# Fitting a minibinder to a Kocuria phosphopantetheinyl transferase

The target was a Kocuria protein of the 4'-phosphopantetheinyl transferase superfamily, or possibly one domain of it. The site was a largely hydrophobic group of strands with neighbouring loops and a stretch of helix, and the binder had 67 residues.

Target sequence: MGAVGVVALCAEGQVGIDIEAAGSAAFVGFDDVALHPAEHCTTDEERTRLWVRKEAILKAHGTGLVTDPRELRLDDDGTVLEGPPATVIDLDMGPGWTCAVAVTPPGPIKTVLV

Starting binder: MIRVKGPTWELEIDLERERVTVNGEVDPAVVERAEFTFRRDGRRYRFAVALVLPDVPPGTVYVYKVE

Folding the sequences together gives this model.
């Protein structure tokens, strides 16, 4: 039995982080439950990246915000075009992992892998 | 039990109980804003933990990968 995880620490505001196995967000019906109408994904890797970014953003906003993932619209770089604002950054956690961290309120952040 | 140690704090992550304990000089209000996610993929655990701690420099996010 093994474990893989991530811990994100920030001085102020709110922070969320998510990690998934690469390509793992590819279930039947993903687009219907996770995509904003203006968002499009063609590969399982694209779906997983978008999902991980959205999960990080929703976690950063916490339990006080009930936001359907379909209400978030992100561009290809992870900028929030519609929905609750946040800054999200993709993190390189090695082969086979998709990871992102988000902070609120949005603003420049520097990530330090420890 | 998985432990992540910082300069003034320690996280204890209990995968079986799906709990995180923060020790050291940590304001309880910070812990109340933390988000913890646990997912079991078969016999492996995957987790994500996010906390706000005062010793982190402003504008910086420290990220730890735990294996």
């Amino acid at each position: 039995m093994g474990a893989v995880g991530v811990v994100a620490l920030c001085a102020e505001g709110q922070v969320g982080i998510d990690i998934e196995a690469a390509g793992s967000a590819a279930f039947v019906g993903f687009d219907d439950v996770a995509l904003h109408p203006a968002e499009h994904c063609t590969t399982d890797e694209e779906r997983t990246r978008l999902w991980v970014r959205k999960e990080a953003i929703l976690k950063a906003h916490g339990t006080g915000l009930v936001t359907d993932p379909r209400e978030l619209r992100l561009d290809d770089d992870g900028t929030v075009l519609e929905g609750p604002p946040a800054t999200v950054i993709d993190l390189d956690m090695g082969p086979g992992w998709t990871c992102a961290v988000a902070v609120t309120p949005p603003g420049p952040i520097k990530t330090v892998l420890v | 039990m998985i432990r992540v140690k910082g300069p003034t704090w320690e996280l204890e992550i209990d995968l079986e109980r799906e709990r995180v304990t923060v020790n050291g000089e940590v304001d309880p209000a910070v812990v109340e804003r933390a988000e913890f996610t646990f997912r079991r993929d078969g016999r492996r655990y995957r987790f994500a933990v996010a906390l706000v701690l005062p010793d982190v420099p402003p504008g910086t996010v420290y990220v730890y990968k735990v294996e």

All structures and binding effects here were computed, and experiments might show otherwise.

## Trial 1: binder positions 46 and 59

Changing R to L at position 46 and G to L at position 59 had an unfavorable predicted effect on binding. The variant could not be placed reliably on the target. Binder R46 had formed a salt bridge with target E20 and a hydrogen bond to the I19 backbone, neither possible for a leucine side chain. Binder G59, in a loop, had bonded backbone to backbone with target K110.

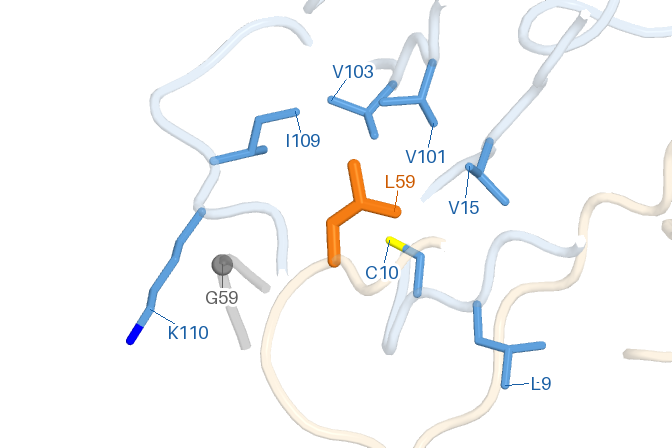
G to L at position 59, overlaid on the earlier pose near target L9, C10 and K110, with the old side chain gray, the new one orange and target residues blue. Here and below, any dashes link polar atoms that lie close in one sampled model; the text counts only contacts that most of the models share.

## Trial 2: binder positions 35 and 63

With E to L at position 35 and V to E at position 63, predicted binding fell sharply. No dependable pose emerged. Binder E35 had only grazed the target, whereas V63 had rested against target L91 and L113. A charge among those leucines was the likelier problem, though it was not tested alone.

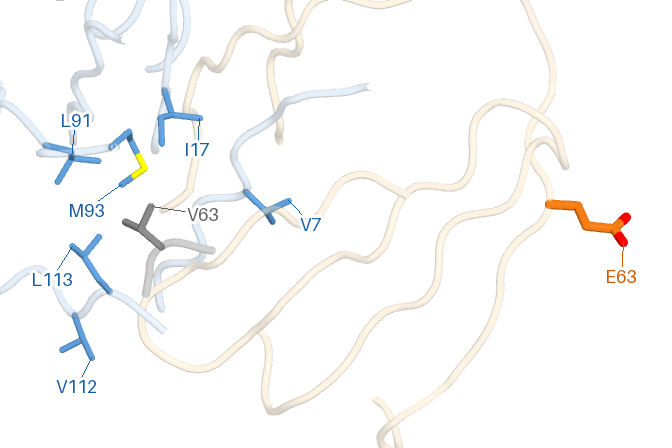
V to E at position 63, overlaid on the earlier pose near target L91, M93 and L113.

## Trial 3: binder positions 53 and 66

The form with L to P at position 53 and V to A at position 66 was predicted to perform far worse than the best design so far. Its placement was uncertain. Binder L53 and V66 had made backbone hydrogen bonds to target C10 and G5, respectively. Proline lacks an amide hydrogen and alanine favors strands less than valine, so either could have loosened the pairing.

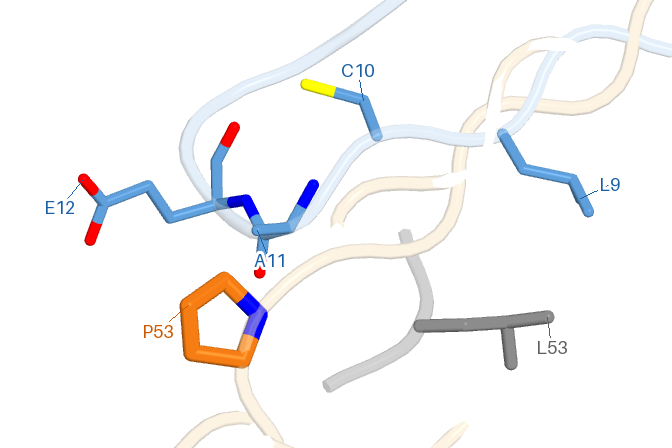
L to P at position 53, overlaid on the earlier pose beside target L9 through E12.

## Trial 4: binder positions 9 and 63

All told, the variant with W to I at position 9 and V to M at position 63 was expected to bind much more weakly. Again the pose was unresolved. Binder W9 had lain against target L9, which isoleucine might not reach. Methionine kept position 63 hydrophobic, but that pocket may need valine's compact shape too.

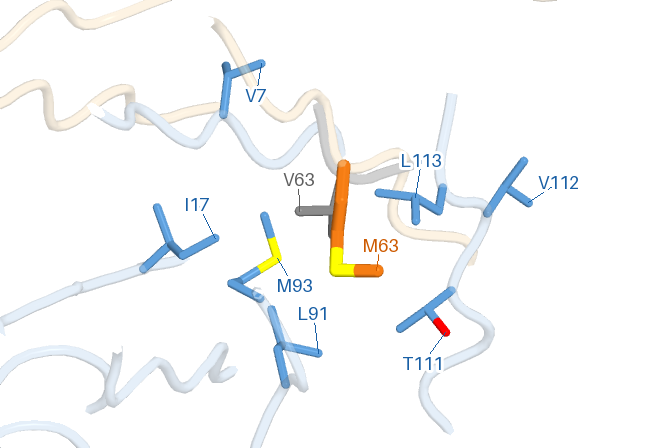
V to M at position 63, with target V7, I17, L91 and L113.

## Trial 5: binder positions 46 and 56

The modelled effect of R to M at position 46 and V to H at position 56 was strongly unfavorable. No trustworthy complex resulted. Methionine could not preserve binder R46's salt bridge to target E20, and histidine put a polar ring where binder V56 had nestled against target L9, C10 and A11.

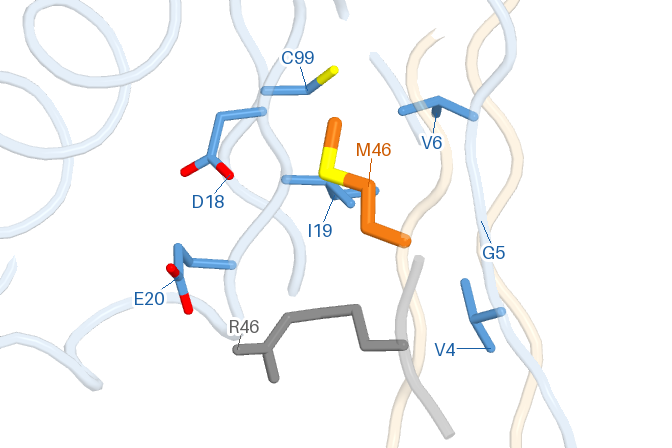
R to M at position 46, overlaid on the earlier pose near target V4, I19 and E20.

## Trial 6: binder positions 15 and 62

Predicted binding improved after L to V at position 15 and Y to A at position 62, making this the best design so far. Binder V15 settled against target A3, which leucine had only brushed. Binder A62 kept the backbone bond to target L9 but gave up tyrosine's packing on V112 and V114, and binder V61 lost contact with target C10. The ring was evidently dispensable in this combination.

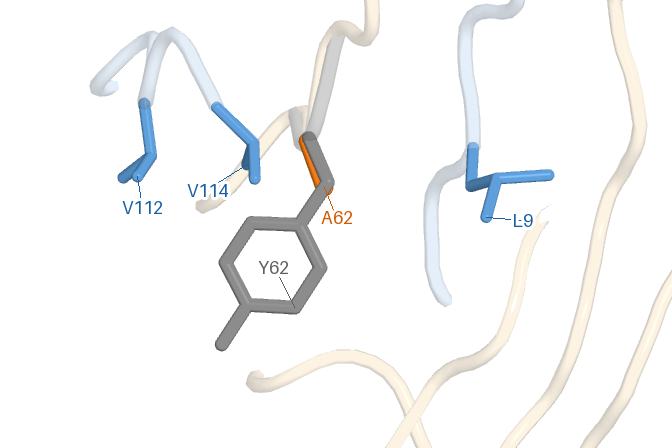
Y to A at position 62, with target L9, V112 and V114.

## Trial 7: binder positions 49 and 51

The form with V to I at position 49 and L to I at position 51 fared far worse in prediction than the best design so far. It found no convincing pose. These binder residues had paired through their backbones with target V6, A8 and C10. Isoleucine usually suits strands, so the old contacts offered no clear explanation.

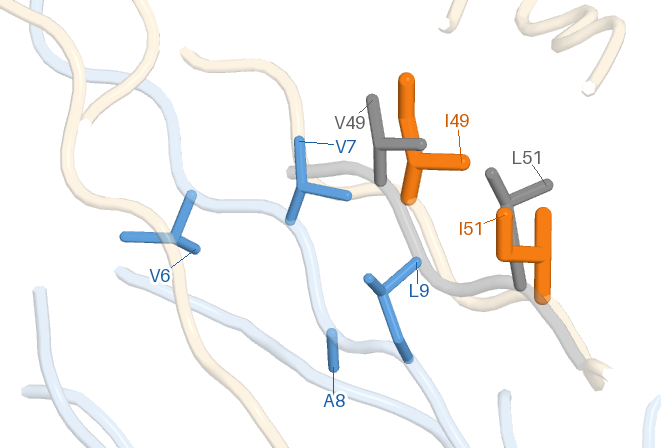
V to I at position 49 and L to I at position 51, beside target V6 through L9.

## Trial 8: binder positions 35 and 53

Taken together, E to R at position 35 and L to V at position 53 gave a variant expected to bind more strongly, and both were carried forward. Binder R35 kept glutamate's contact with target K59 and also reached G62. Binder V53 retained the packing on target L9 and, having the amide hydrogen that proline lacks, preserved the backbone bond to C10. Binder L51 lost contact with target L9.

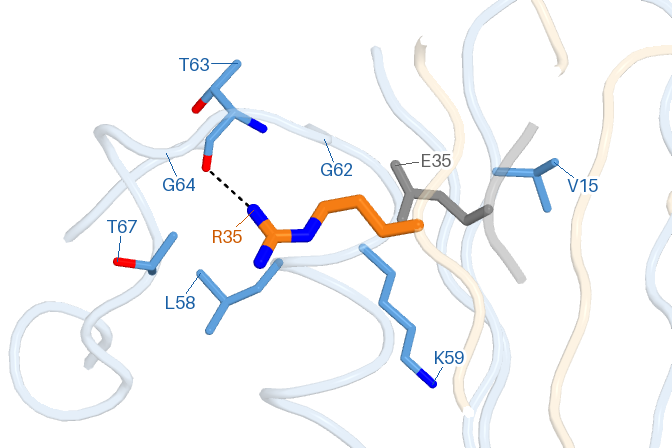
E to R at position 35, with target L58, K59, G62 and T63.

## Trial 9: binder positions 44 and 51

Changing R to E at position 44 and L to W at position 51 had a large unfavorable effect on computed binding. Binder W51 gained contact with target L9, but E44 barely reached target W97, where arginine had lain against both W97 and V4. Binder Y45 also lost its hold on target M1 and G2, and binder T37 its hydrogen bond to target K59, suggesting that this end of the interface had loosened.

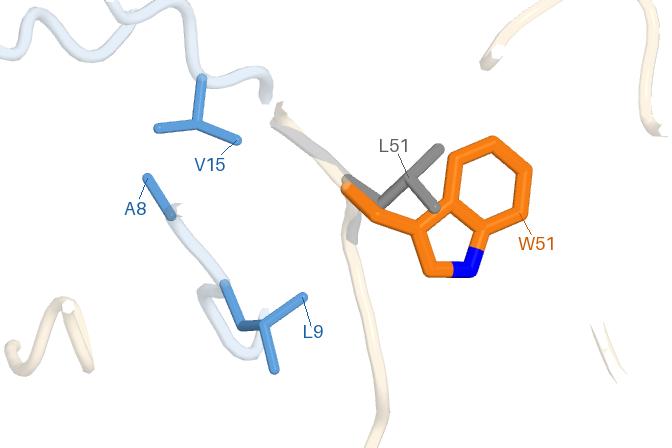
L to W at position 51, with target A8, L9 and V15.

## Trial 10: binder positions 13 and 62

After I to L at position 13 and A to S at position 62, modelled binding was greatly reduced. Binder residue 13 still only skimmed target V7, and S62 kept the backbone bond to target L9. Against target A3, binder F47 replaced V15. Such small shifts did not explain the loss, though a hydroxyl may suit these hydrophobic surroundings poorly.

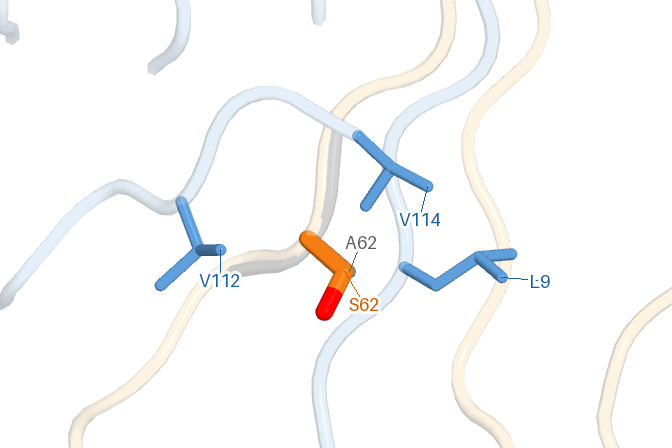
A to S at position 62, with target L9, V112 and V114.

## Trial 11: binder positions 46 and 52

The form with R to Q at position 46 and V to N at position 52 was predicted to perform worse than the best design so far. Binder Q46 touched only target W97, losing I19 and the E20 salt bridge. Binder N52 traded valine's packing on target C10, A11 and E12 for hydrogen bonds to the C10 and G13 backbones. As with leucine and methionine at 46, the missing charge plausibly mattered.

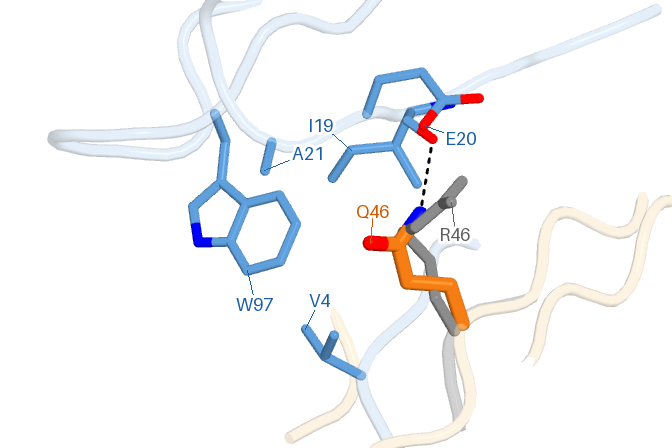
R to Q at position 46, with target I19, E20 and W97.

## Trial 12: binder positions 52 and 66

Overall, the variant with V to R at position 52 and V to I at position 66 was expected to bind more strongly, and it became the best design so far. Binder R52 kept valine's packing on target A11 and E12 and added a hydrogen bond to the G13 backbone, combining a long aliphatic stem with a polar tip. Binder I66 maintained the backbone bond to target G5. Elsewhere, binder R35 gained a salt bridge with target E55, and binder A50 and V61 closed onto target A8.

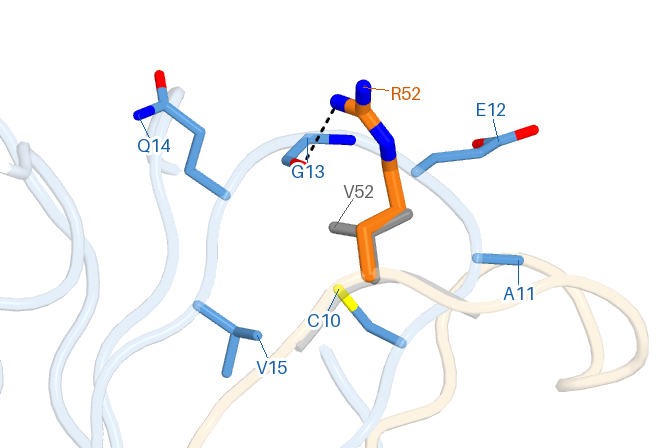
V to R at position 52, beside target C10 through V15.

## Trial 13: binder positions 47 and 62

The predicted effect of F to N at position 47 and A to W at position 62 was very unfavorable. Binder F47 had covered target A3, V4 and G5, whereas asparagine kept only the backbone bond to V6. Binder W62 reached target V112, but binder R35 lost its salt bridge. Stripping a hydrophobic ring from the paired strand probably hurt, although the tryptophan may have contributed.

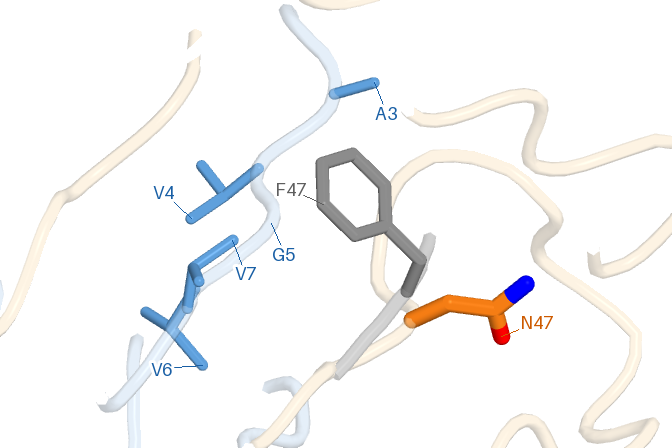
F to N at position 47, beside target A3 through V7.

## Trial 14: binder positions 11 and 59

Computed binding dropped steeply with L to N at position 11 and G to I at position 59. No reliable pose remained. Binder L11 had lightly touched target V7 and L9, poor company for asparagine. As in trial 1, the binder loop beside target K110 may have needed glycine's small size or backbone freedom.

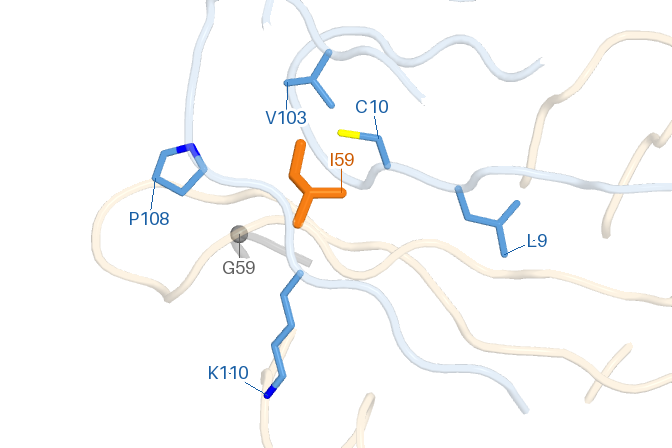
G to I at position 59, with target L9, C10, P108 and K110.

## Trial 15: binder positions 52 and 64

In prediction, the form with R to M at position 52 and Y to V at position 64 fell short of the best design so far. Binder M52 lay along target A11, E12 and G13 without arginine's hydrogen bond. Binder V64 kept its backbone bond to target V7 but lost tyrosine's packing on V7, L9 and V114. Either loss could have been responsible.

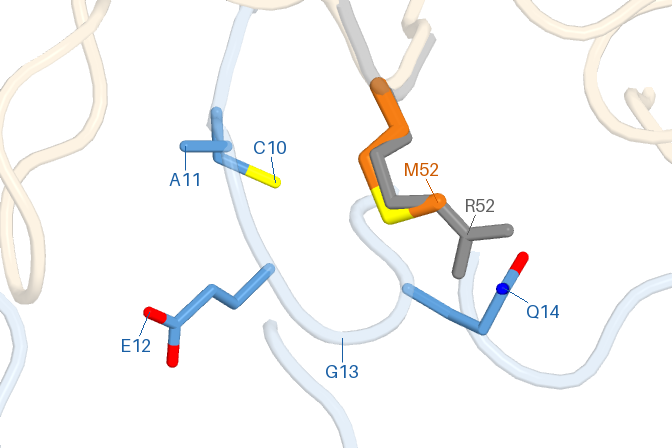
R to M at position 52, beside target C10 through Q14.

## Trial 16: binder positions 4 and 29

On balance, the variant with V to L at position 4 and A to R at position 29 was expected to bind more weakly. Binder L4 reached target V7 more fully than valine had, while position 29 made no lasting contact in either form. The losses lay elsewhere, with binder V15, R35 and R44 parting from target A3, E55 and W97, respectively, perhaps through a small shift in pose.

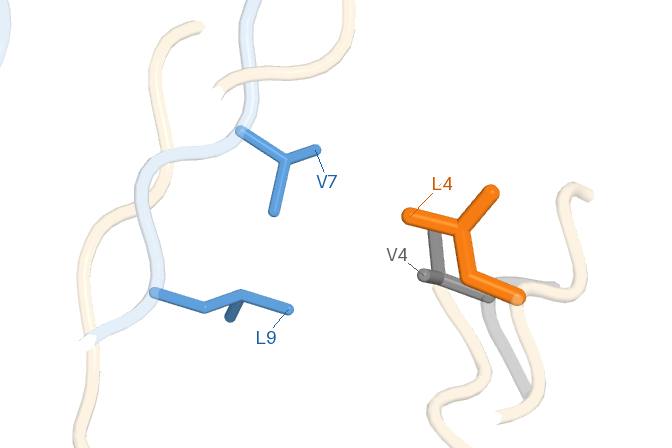
V to L at position 4, with target V7 and L9.

## Trial 17: binder positions 11 and 33

Changing L to V at position 11 and R to Y at position 33 had a strongly unfavorable predicted effect. Binder V11 lost leucine's faint contact with target V7 and L9. Binder Y33 engaged target Q14 and V15 in place of R33's backbone bond to target T63. Binder R35 lost its salt bridge and A50 its packing on target A8 and I17, which may have outweighed the new contacts.

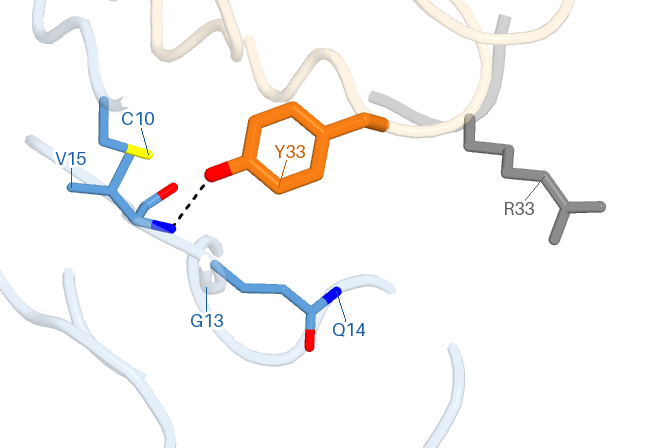
R to Y at position 33, with the old binder overlaid on the new pose, near target G13, Q14 and V15.

## The best design and what this target wants

The best design overall came from trial 12. It carried L to V at positions 15 and 53, E to R at 35, V to R at 52, Y to A at 62 and V to I at 66. Its interface was modelled with confidence, and its predicted binding was far better than at the start.

Final binder: MIRVKGPTWELEIDVERERVTVNGEVDPAVVERARFTFRRDGRRYRFAVALRVPDVPPGTVAVYKIE

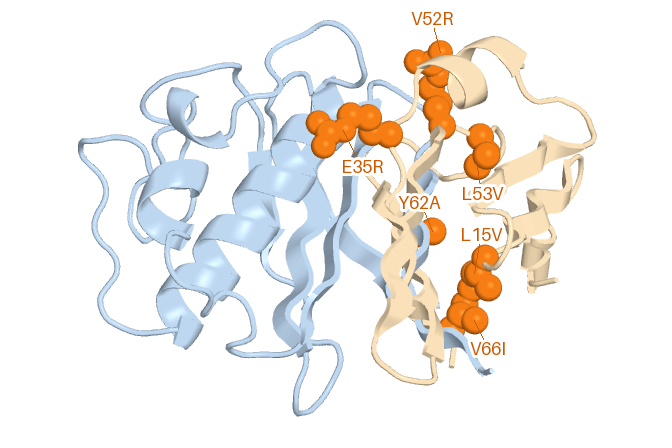
The final complex, with the target pale blue, the binder pale orange and the side chains that differ from the start as orange spheres.

Because changes came in pairs, single-position preferences remain inferences. The predictions favor backbone pairing on both sides of the target's N-terminal strand: binder residues 45 to 53 along target G2 to C10, and binder 62, 64 and 66 along target L9, V7 and G5. Binder 59, 61 and 63 also pair with target K110 to V114.

Along this core, the predictions favor well-fitted hydrophobic side chains on the binder: aromatics at 9, 47 and 64, valine at 49, 53, 56 and 63, leucine at 51 and alanine at 62, with glycine in the loop at 59. Around it they favor arginine, at 46 for target E20, at 35 for target E55, at 44 against target W97 and at 52 for the target's A11 to G13 loop.

They argue against removing the charge at binder position 46, proline at 53, bulk at 59 and polar replacements at 47, 56 or 63. Even conservative swaps at 49 and 51 together fared badly, and new local contacts often failed to help when established ones were lost elsewhere.